How does a small protein grip a surface that mixes exposed hydrocarbon, charged side chains and a β-strand's polar backbone? That is the problem posed by this site on a putative bacterial pterin-4-alpha-carbinolamine dehydratase, which our 93-residue minibinder meets with helices and strands. Every structure and change in binding here comes from a computer model judging predicted interfaces, not from measurement.

Target: MPALDPAEAGELALQVPLWTLAEGGKRIRREFTFRNFADALSFVNRVGELAEAEDHHPEIRFGWGHAEIELWTHKIGGLHENDFILAAKIDQL

Starting binder: GKKLSKKEMKELMAEAFKKAMNGDEKYQKAFNQFMDMLMERYGRPPEFYRRWYPDDDDDDDDGDWSMEYAFEGFDSMSEEDMEEFLEMLERLQ

Structure prediction before any mutation:
Amino acid sequence: MPALDPAEAGELALQVPLWTLAEGGKRIRREFTFRNFADALSFVNRVGELAEAEDHHPEIRFGWGHAEIELWTHKIGGLHENDFILAAKIDQL
Amino acid sequence: GKKLSKKEMKELMAEAFKKAMNGDEKYQKAFNQFMDMLMERYGRPPEFYRRWYPDDDDDDDDGDWSMEYAFEGFDSMSEEDMEEFLEMLERLQ
């Protein structure tokens, strides 16, 4: 299964406009901000539960007041439709 | 008295973090208090990572999360701060 080409990825990115293309168009990324560590941890745990339910796992960096979620498909070294699907679901948390 | 090495304290903190990520309220409360204290004290509390690595060749279950926690903050943390966290955990028991 090939990675999306840049035009395909760009078109899907329009459907998740808060997410930024990164790593030369091979990943999508969004940063979230919170009041404190507790809210960031709670969010990260909810993302983790969603990732398990969808069997698709983002990379997450977080700390006091923030979380950064990065999505890509490891098998193909780039973006797949499922990355954008999970991004849209994360936006609804 | 007993003296835990820095390595032993990091291992206990990593185990506590895993419990907080798995939803344990006592461990979440302890981490929340500790991170708030570090933010107040230093202004730059540690950051945490949740990564998935598809090359993990454990038997079978390619769909499972294989999490690697990067605890850069714990590596830079003083032994005194680590001891304080472990004492917070005991008080919340």

Target residues are always labelled as such; all others are the binder's.

## Mutant 1

Q: In helix 2, Lys29 has no steady contact, Phe31 grazes target Phe37, and Asn32 rests on target Ala38. What follows from lysine 29 to arginine, phenylalanine 31 to leucine and asparagine 32 to alanine?

A: The mutant ranks higher and becomes the running best. Leu31 packs against target Phe37, Ala32 stays on target Ala38, and Arg29 remains unengaged. Compact nonpolar side chains may suit this hydrophobic patch, though no mutation is isolated.

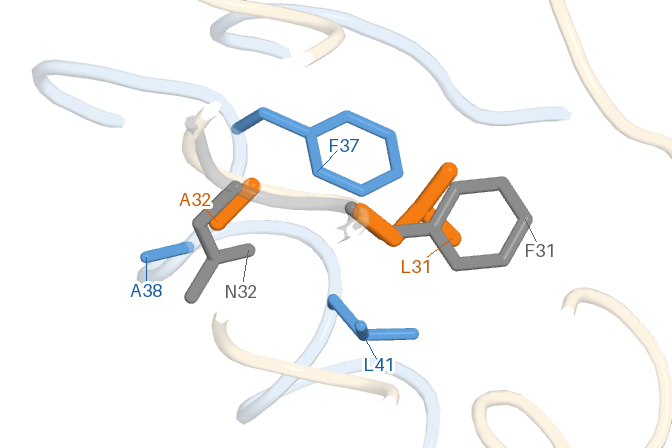
Asparagine 32 to alanine and phenylalanine 31 to leucine near target Phe37, Ala38 and Leu41, with old side chains gray, new ones orange and target residues blue. The close-ups each come from a single predicted structure, whose polar contacts are dashed; only those that persist from model to model count as bonds in the text.

## Mutant 2

Q: Pro46, in the loop before strand 1, just brushes target Gly63. What about proline 46 to alanine?

A: Predicted binding is reduced, so proline stays. Alanine only skims target Phe62, Gly63 and Trp64. Proline's ring may help shape the entry into the strand.

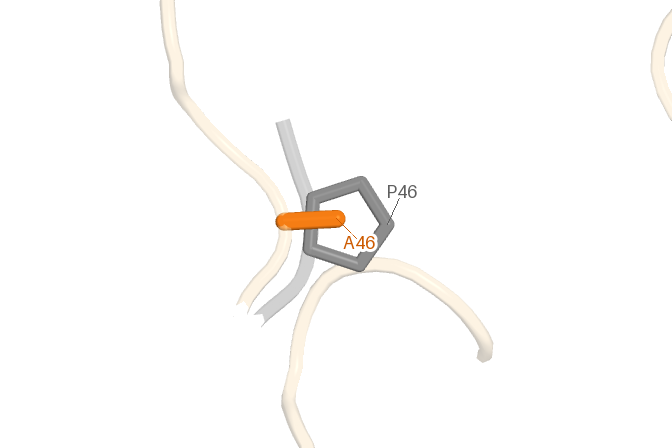
Proline 46 to alanine, with no target residue close enough to draw.

## Mutant 3

Q: Phe17 in helix 1 and Ser66 in strand 2 lack steady contacts, while Tyr49 in strand 1 lies against target Arg61. How do phenylalanine 17 to leucine, tyrosine 49 to histidine and serine 66 to threonine fare?

A: Predicted binding is essentially unchanged, and the running best stands. Leu17 reaches target Phe62, His49 preserves the packing on target Arg61, and Thr66 stays unengaged. Small effects could be cancelling.

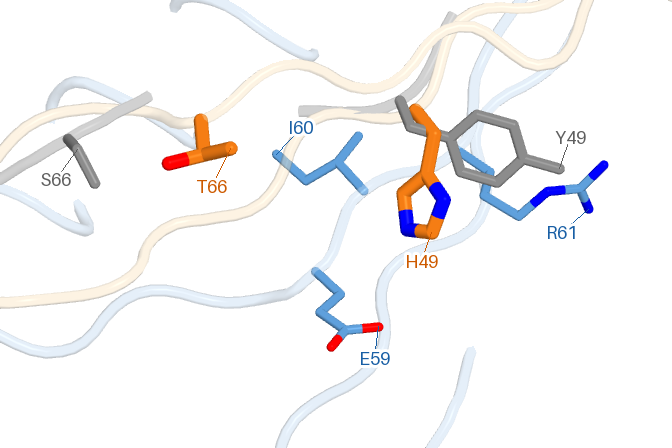
Tyrosine 49 to histidine and serine 66 to threonine, with target Glu59, Ile60 and Arg61.

## Mutant 4

Q: Met35 in helix 2 packs on target Phe37. In strand 1, Glu47 salt-bridges to target Arg61 and hydrogen-bonds to target His66, and Arg50 pairs backbones with target Ile60. Suppose we combine methionine 35 to phenylalanine, glutamate 47 to tyrosine and arginine 50 to threonine?

A: The predicted effect is strongly negative, and we discard the mutant. The binder shifts: Phe35 still meets target Phe37, but Tyr47 has no steady partner, and Thr50 touches target Phe62 without the backbone bond. Losing these polar anchors plausibly contributes.

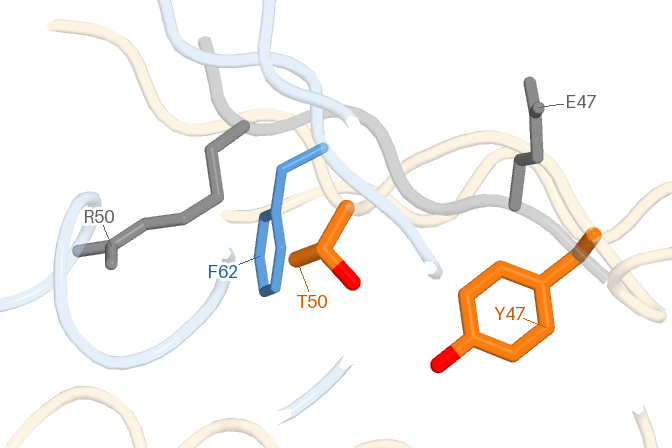
Arginine 50 to threonine and glutamate 47 to tyrosine with target Phe62, the old binder overlaid on the new pose.

## Mutant 5

Q: Next to Glu47, Phe48 packs on target Phe37 and Phe62 and pairs backbones with the latter. What comes of methionine 35 to tyrosine, glutamate 47 to serine and phenylalanine 48 to glutamine?

A: This mutant ranks far lower and is dropped. The model cannot place it reliably, so its contacts are unknown. Removing a charge partner and an aromatic anchor together may be too much.

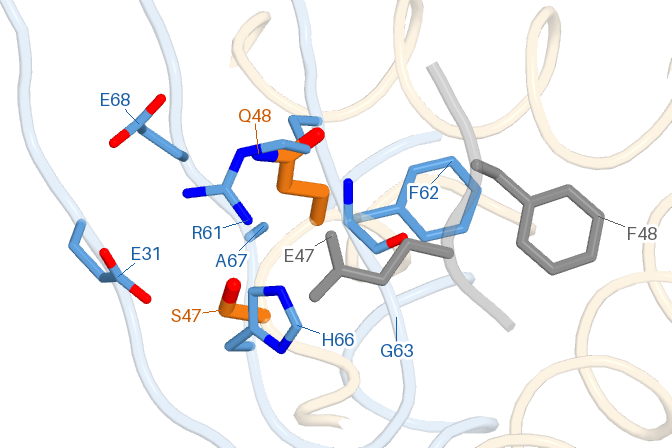
Phenylalanine 48 to glutamine and glutamate 47 to serine, overlaid on the earlier pose near target Arg61, Phe62 and His66.

## Mutant 6

Q: Arg50 holds target Ile60 through its backbone. What does arginine 50 to valine do alone?

A: It ranks about level and is not adopted. The backbone bond survives, while Phe17 gains target Phe62 and Trp52 gains target Ile60. Arginine's charge seems dispensable here.

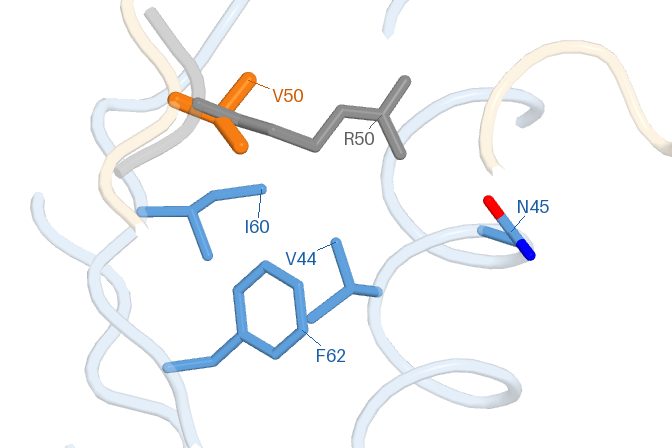
Arginine 50 to valine among target Val44, Asn45, Ile60 and Phe62.

## Mutant 7

Q: Met35, Tyr49 and Arg50 face target Phe37, Arg61 and Ile60, respectively. What about methionine 35 to tyrosine, tyrosine 49 to isoleucine and arginine 50 to leucine?

A: The trio is predicted to impair binding severely and is set aside. All three keep their partners, Ile49 adding target Glu59 and Leu50 adding target Phe62. However, Met21 loses target Phe62 and Leu31 loses target Phe37, so the new side chains may displace their neighbours.

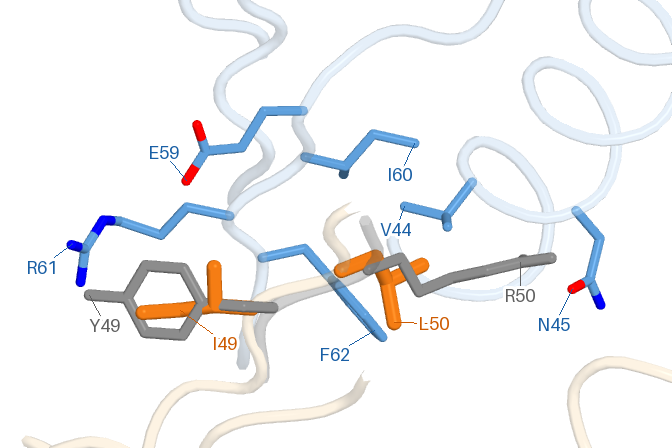
Arginine 50 to leucine and tyrosine 49 to isoleucine along target Glu59, Ile60, Arg61 and Phe62.

## Mutant 8

Q: Met35 and Phe48 share target Phe37, and Trp52 in strand 1 leans on target His57. What happens with methionine 35 to isoleucine, phenylalanine 48 to valine and tryptophan 52 to leucine?

A: Predicted binding is sharply reduced, and we keep the running best. No trustworthy arrangement emerges. The replacements are all hydrophobic, suggesting that size and shape matter too.

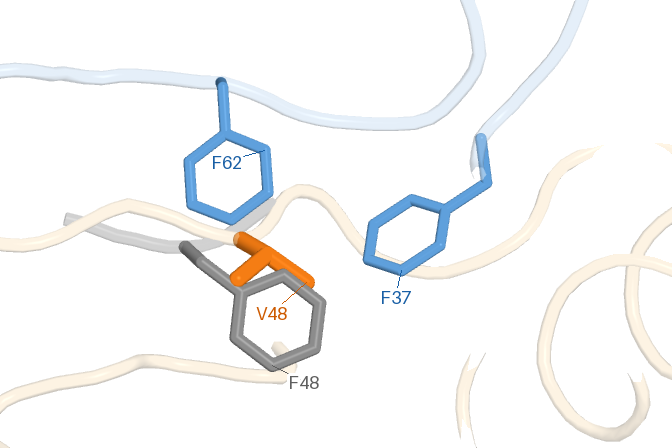
Phenylalanine 48 to valine beside target Phe37 and Phe62.

## Mutant 9

Q: Ala32 sits against target Ala38. What is the effect of alanine 32 to glycine?

A: The mutation is predicted to destabilize the complex, so alanine remains. Glycine merely grazes target Phe37, and Glu47 stops packing on target His66. The methyl group probably both fills space and supports the helix.

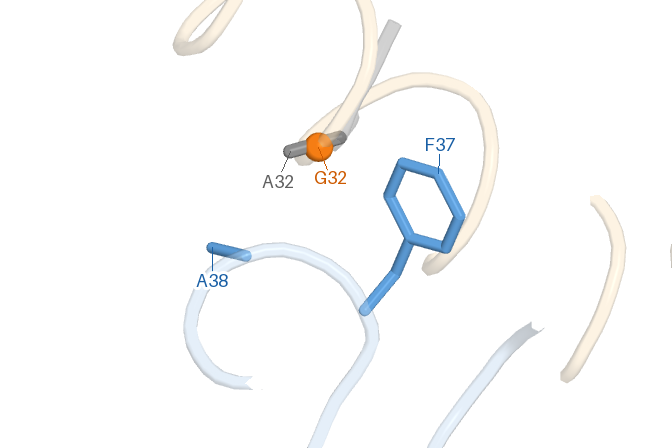
Alanine 32 to glycine near target Phe37 and Ala38.

## Mutant 10

Q: Gly23, in a loop, brushes target Asn45, while Tyr49 and Arg50 run along target Arg61 and Ile60. How do glycine 23 to glutamine, tyrosine 49 to histidine and arginine 50 to histidine rank?

A: They rank lower and are not kept. Gln23 hydrogen-bonds to target Glu49, His49 to target Glu59, and His50 packs on target Ile60. But Glu47 loses its salt bridge to target Arg61 and Met21 leaves target Phe62, which may outweigh the gains.

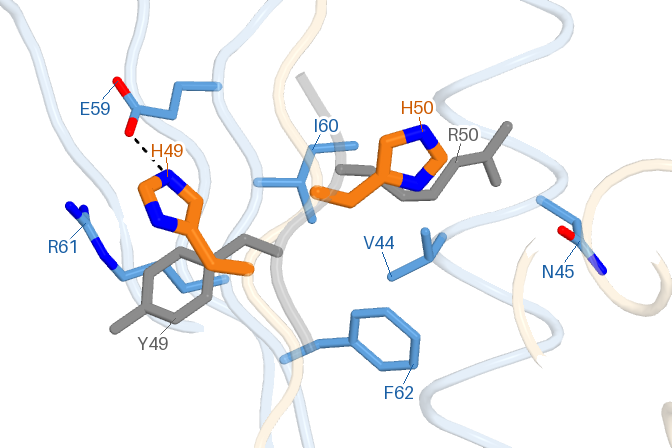
Arginine 50 to histidine and tyrosine 49 to histidine along target Glu59, Ile60 and Arg61.

## Mutant 11

Q: Met35 touches target Phe37, Pro46 skims target Gly63, and Arg51 in strand 1 salt-bridges to target Glu59. What of methionine 35 to proline, proline 46 to lysine and arginine 51 to tryptophan?

A: The mutant falls far down the ranking and is discarded, with no dependable model of its complex. Proline could break helix 2, and tryptophan cannot replace a charge pair.

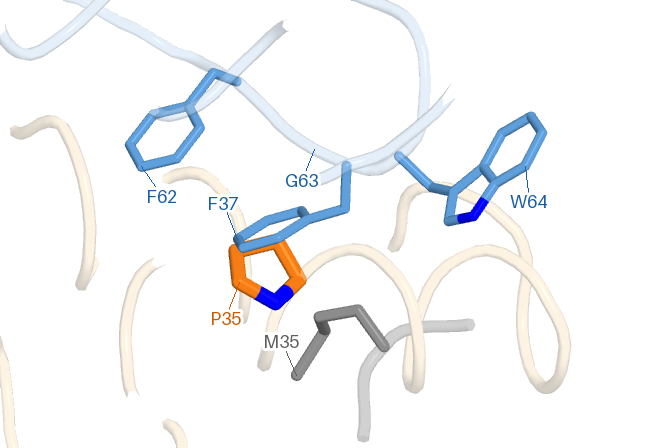
Methionine 35 to proline, overlaid on the earlier pose near target Phe37, Phe62 and Trp64.

## Mutant 12

Q: Asp36 in helix 2 hydrogen-bonds to target Trp64. What does aspartate 36 to serine change?

A: This single mutation is predicted to destabilize the complex greatly, so aspartate stays. Serine touches the tryptophan but makes no hydrogen bond. Shorter and uncharged, it is probably a poor substitute for a well-placed carboxylate.

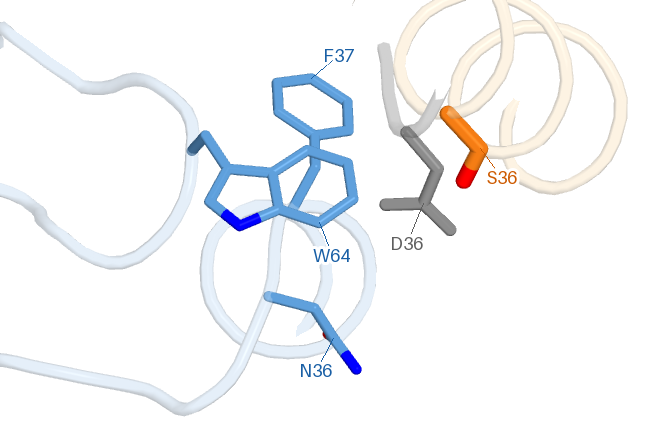
Aspartate 36 to serine beside target Asn36, Phe37 and Trp64.

## Mutant 13

Q: Phe17 and the loop residue Arg44 have no steady partners, and Arg50 pairs with target Ile60. What follows from phenylalanine 17 to leucine, arginine 44 to glutamine and arginine 50 to valine?

A: Predicted binding is improved, giving a new running best. Leu17 packs on target Phe62, Val50 retains the backbone bond, and Gln44 stays unengaged. Glu47 adds packing on target Arg61, while Met21 loses target Phe62 and Leu31 loses target Phe37. Valine alone was neutral, so the gain likely involves the other mutations or their combination.

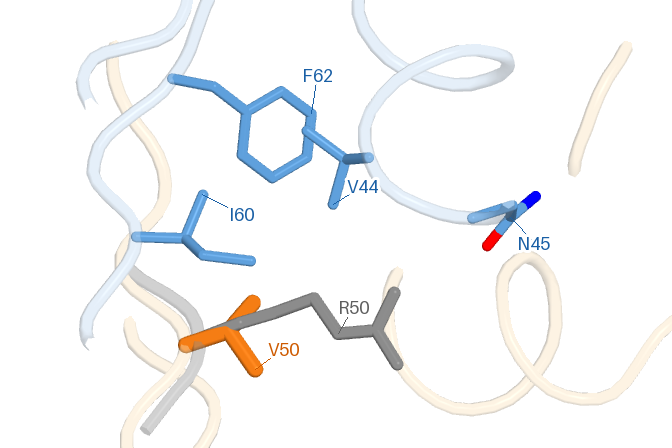
Arginine 50 to valine near target Val44, Ile60 and Phe62.

## Mutant 14

Q: Ala20 in helix 1 grazes target Leu41 and Asn45, Leu31 grazes target Phe37, and Pro45 in the loop rests on target Trp64. What about alanine 20 to leucine, leucine 31 to lysine and proline 45 to phenylalanine?

A: The predicted effect is heavily negative, and none is kept. Phe45 spreads over target Phe37, Gly63 and Trp64, but Leu20 hardly engages and Lys31 has no steady contact. Leu17, Met21 and Gln28 lose target Phe62, Val44 and Leu41, respectively, perhaps because added bulk unseats the helices.

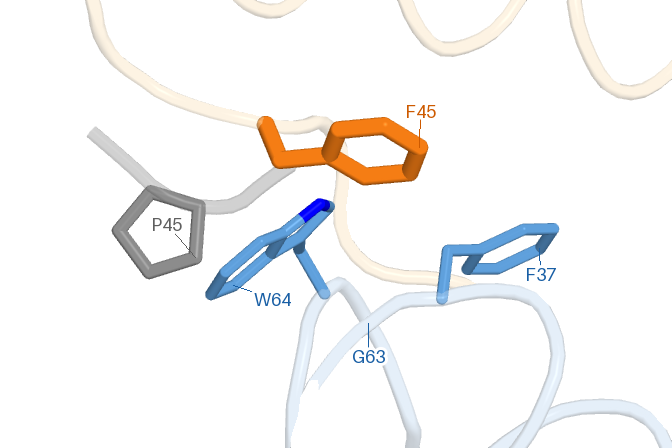
Proline 45 to phenylalanine with target Phe37, Gly63 and Trp64.

## Mutant 15

Q: Val50 pairs backbones with target Ile60. How does valine 50 to tyrosine compare?

A: It is predicted to impair binding, so valine remains. Tyrosine keeps the bond and packs on target Ile60, and Trp65 gains contacts. Yet Glu47 stops packing on target Arg61, and Trp52 on target Pro58. The ring may nudge the strand out of its fit.

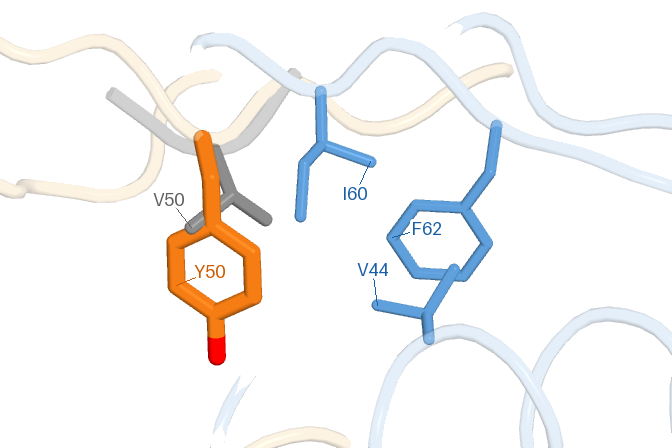
Valine 50 to tyrosine among target Val44, Ile60 and Phe62.

## Mutant 16

Q: Pro45 lies against target Trp64. What comes of proline 45 to glycine?

A: The mutant ranks higher and becomes the running best. Glycine makes no steady contact, and Glu47 stops packing on target His66, so contacts do not explain the gain. Perhaps the loop sheds strain.

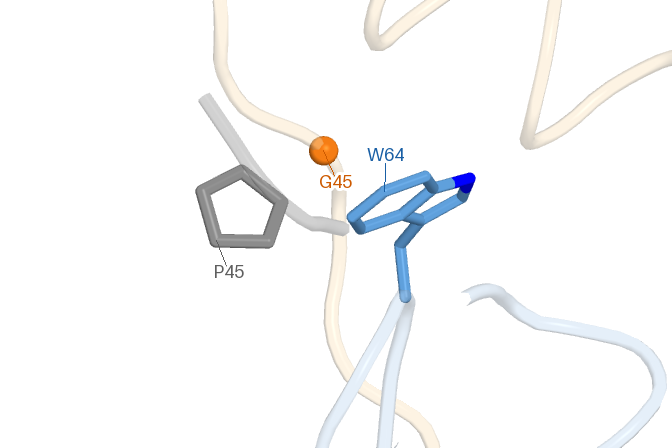
Proline 45 to glycine beside target Trp64.

## What the target wants

The best design is mutant 16, which ranks far above the start and has a confidently predicted interface. It carries Leu17, Arg29, Leu31, Ala32, Gln44, Gly45 and Val50.

Final binder: GKKLSKKEMKELMAEALKKAMNGDEKYQRALAQFMDMLMERYGQGPEFYVRWYPDDDDDDDDGDWSMEYAFEGFDSMSEEDMEEFLEMLERLQ

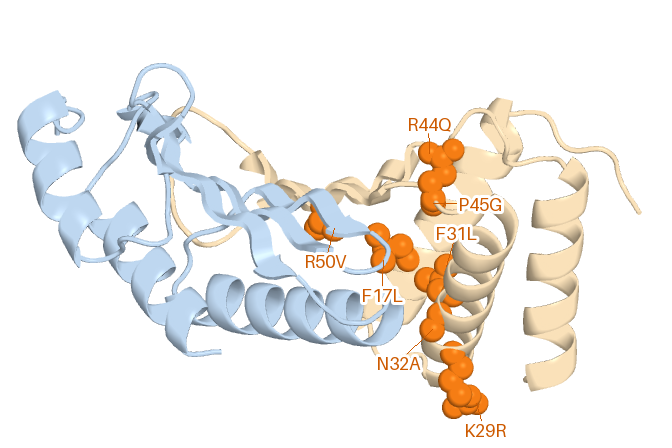
The final complex, target pale blue and binder pale orange, with side chains that differ from the start as orange spheres.

The predictions favor a strand paired with target Phe62 and Ile60 through positions 48 and 50, flanked by complementary charges: Glu47 for target Arg61 and Arg51 for target Glu59. Asp36's hydrogen bond to target Trp64 has the clearest support from a single mutation.

They also favor fitted hydrophobic packing: Met35 and Phe48 on target Phe37, Leu17 on target Phe62, little Ala32 on target Ala38, and Trp52 by target His57. Every mutant replacing Met35, Glu47 or Phe48 ranks far lower, although always with other mutations present.

In the loop, the model prefers glycine at 45 and proline at 46. Avoid glycine at 32, serine at 36 and tyrosine at 50, and be wary of new contacts that come at the expense of existing ones.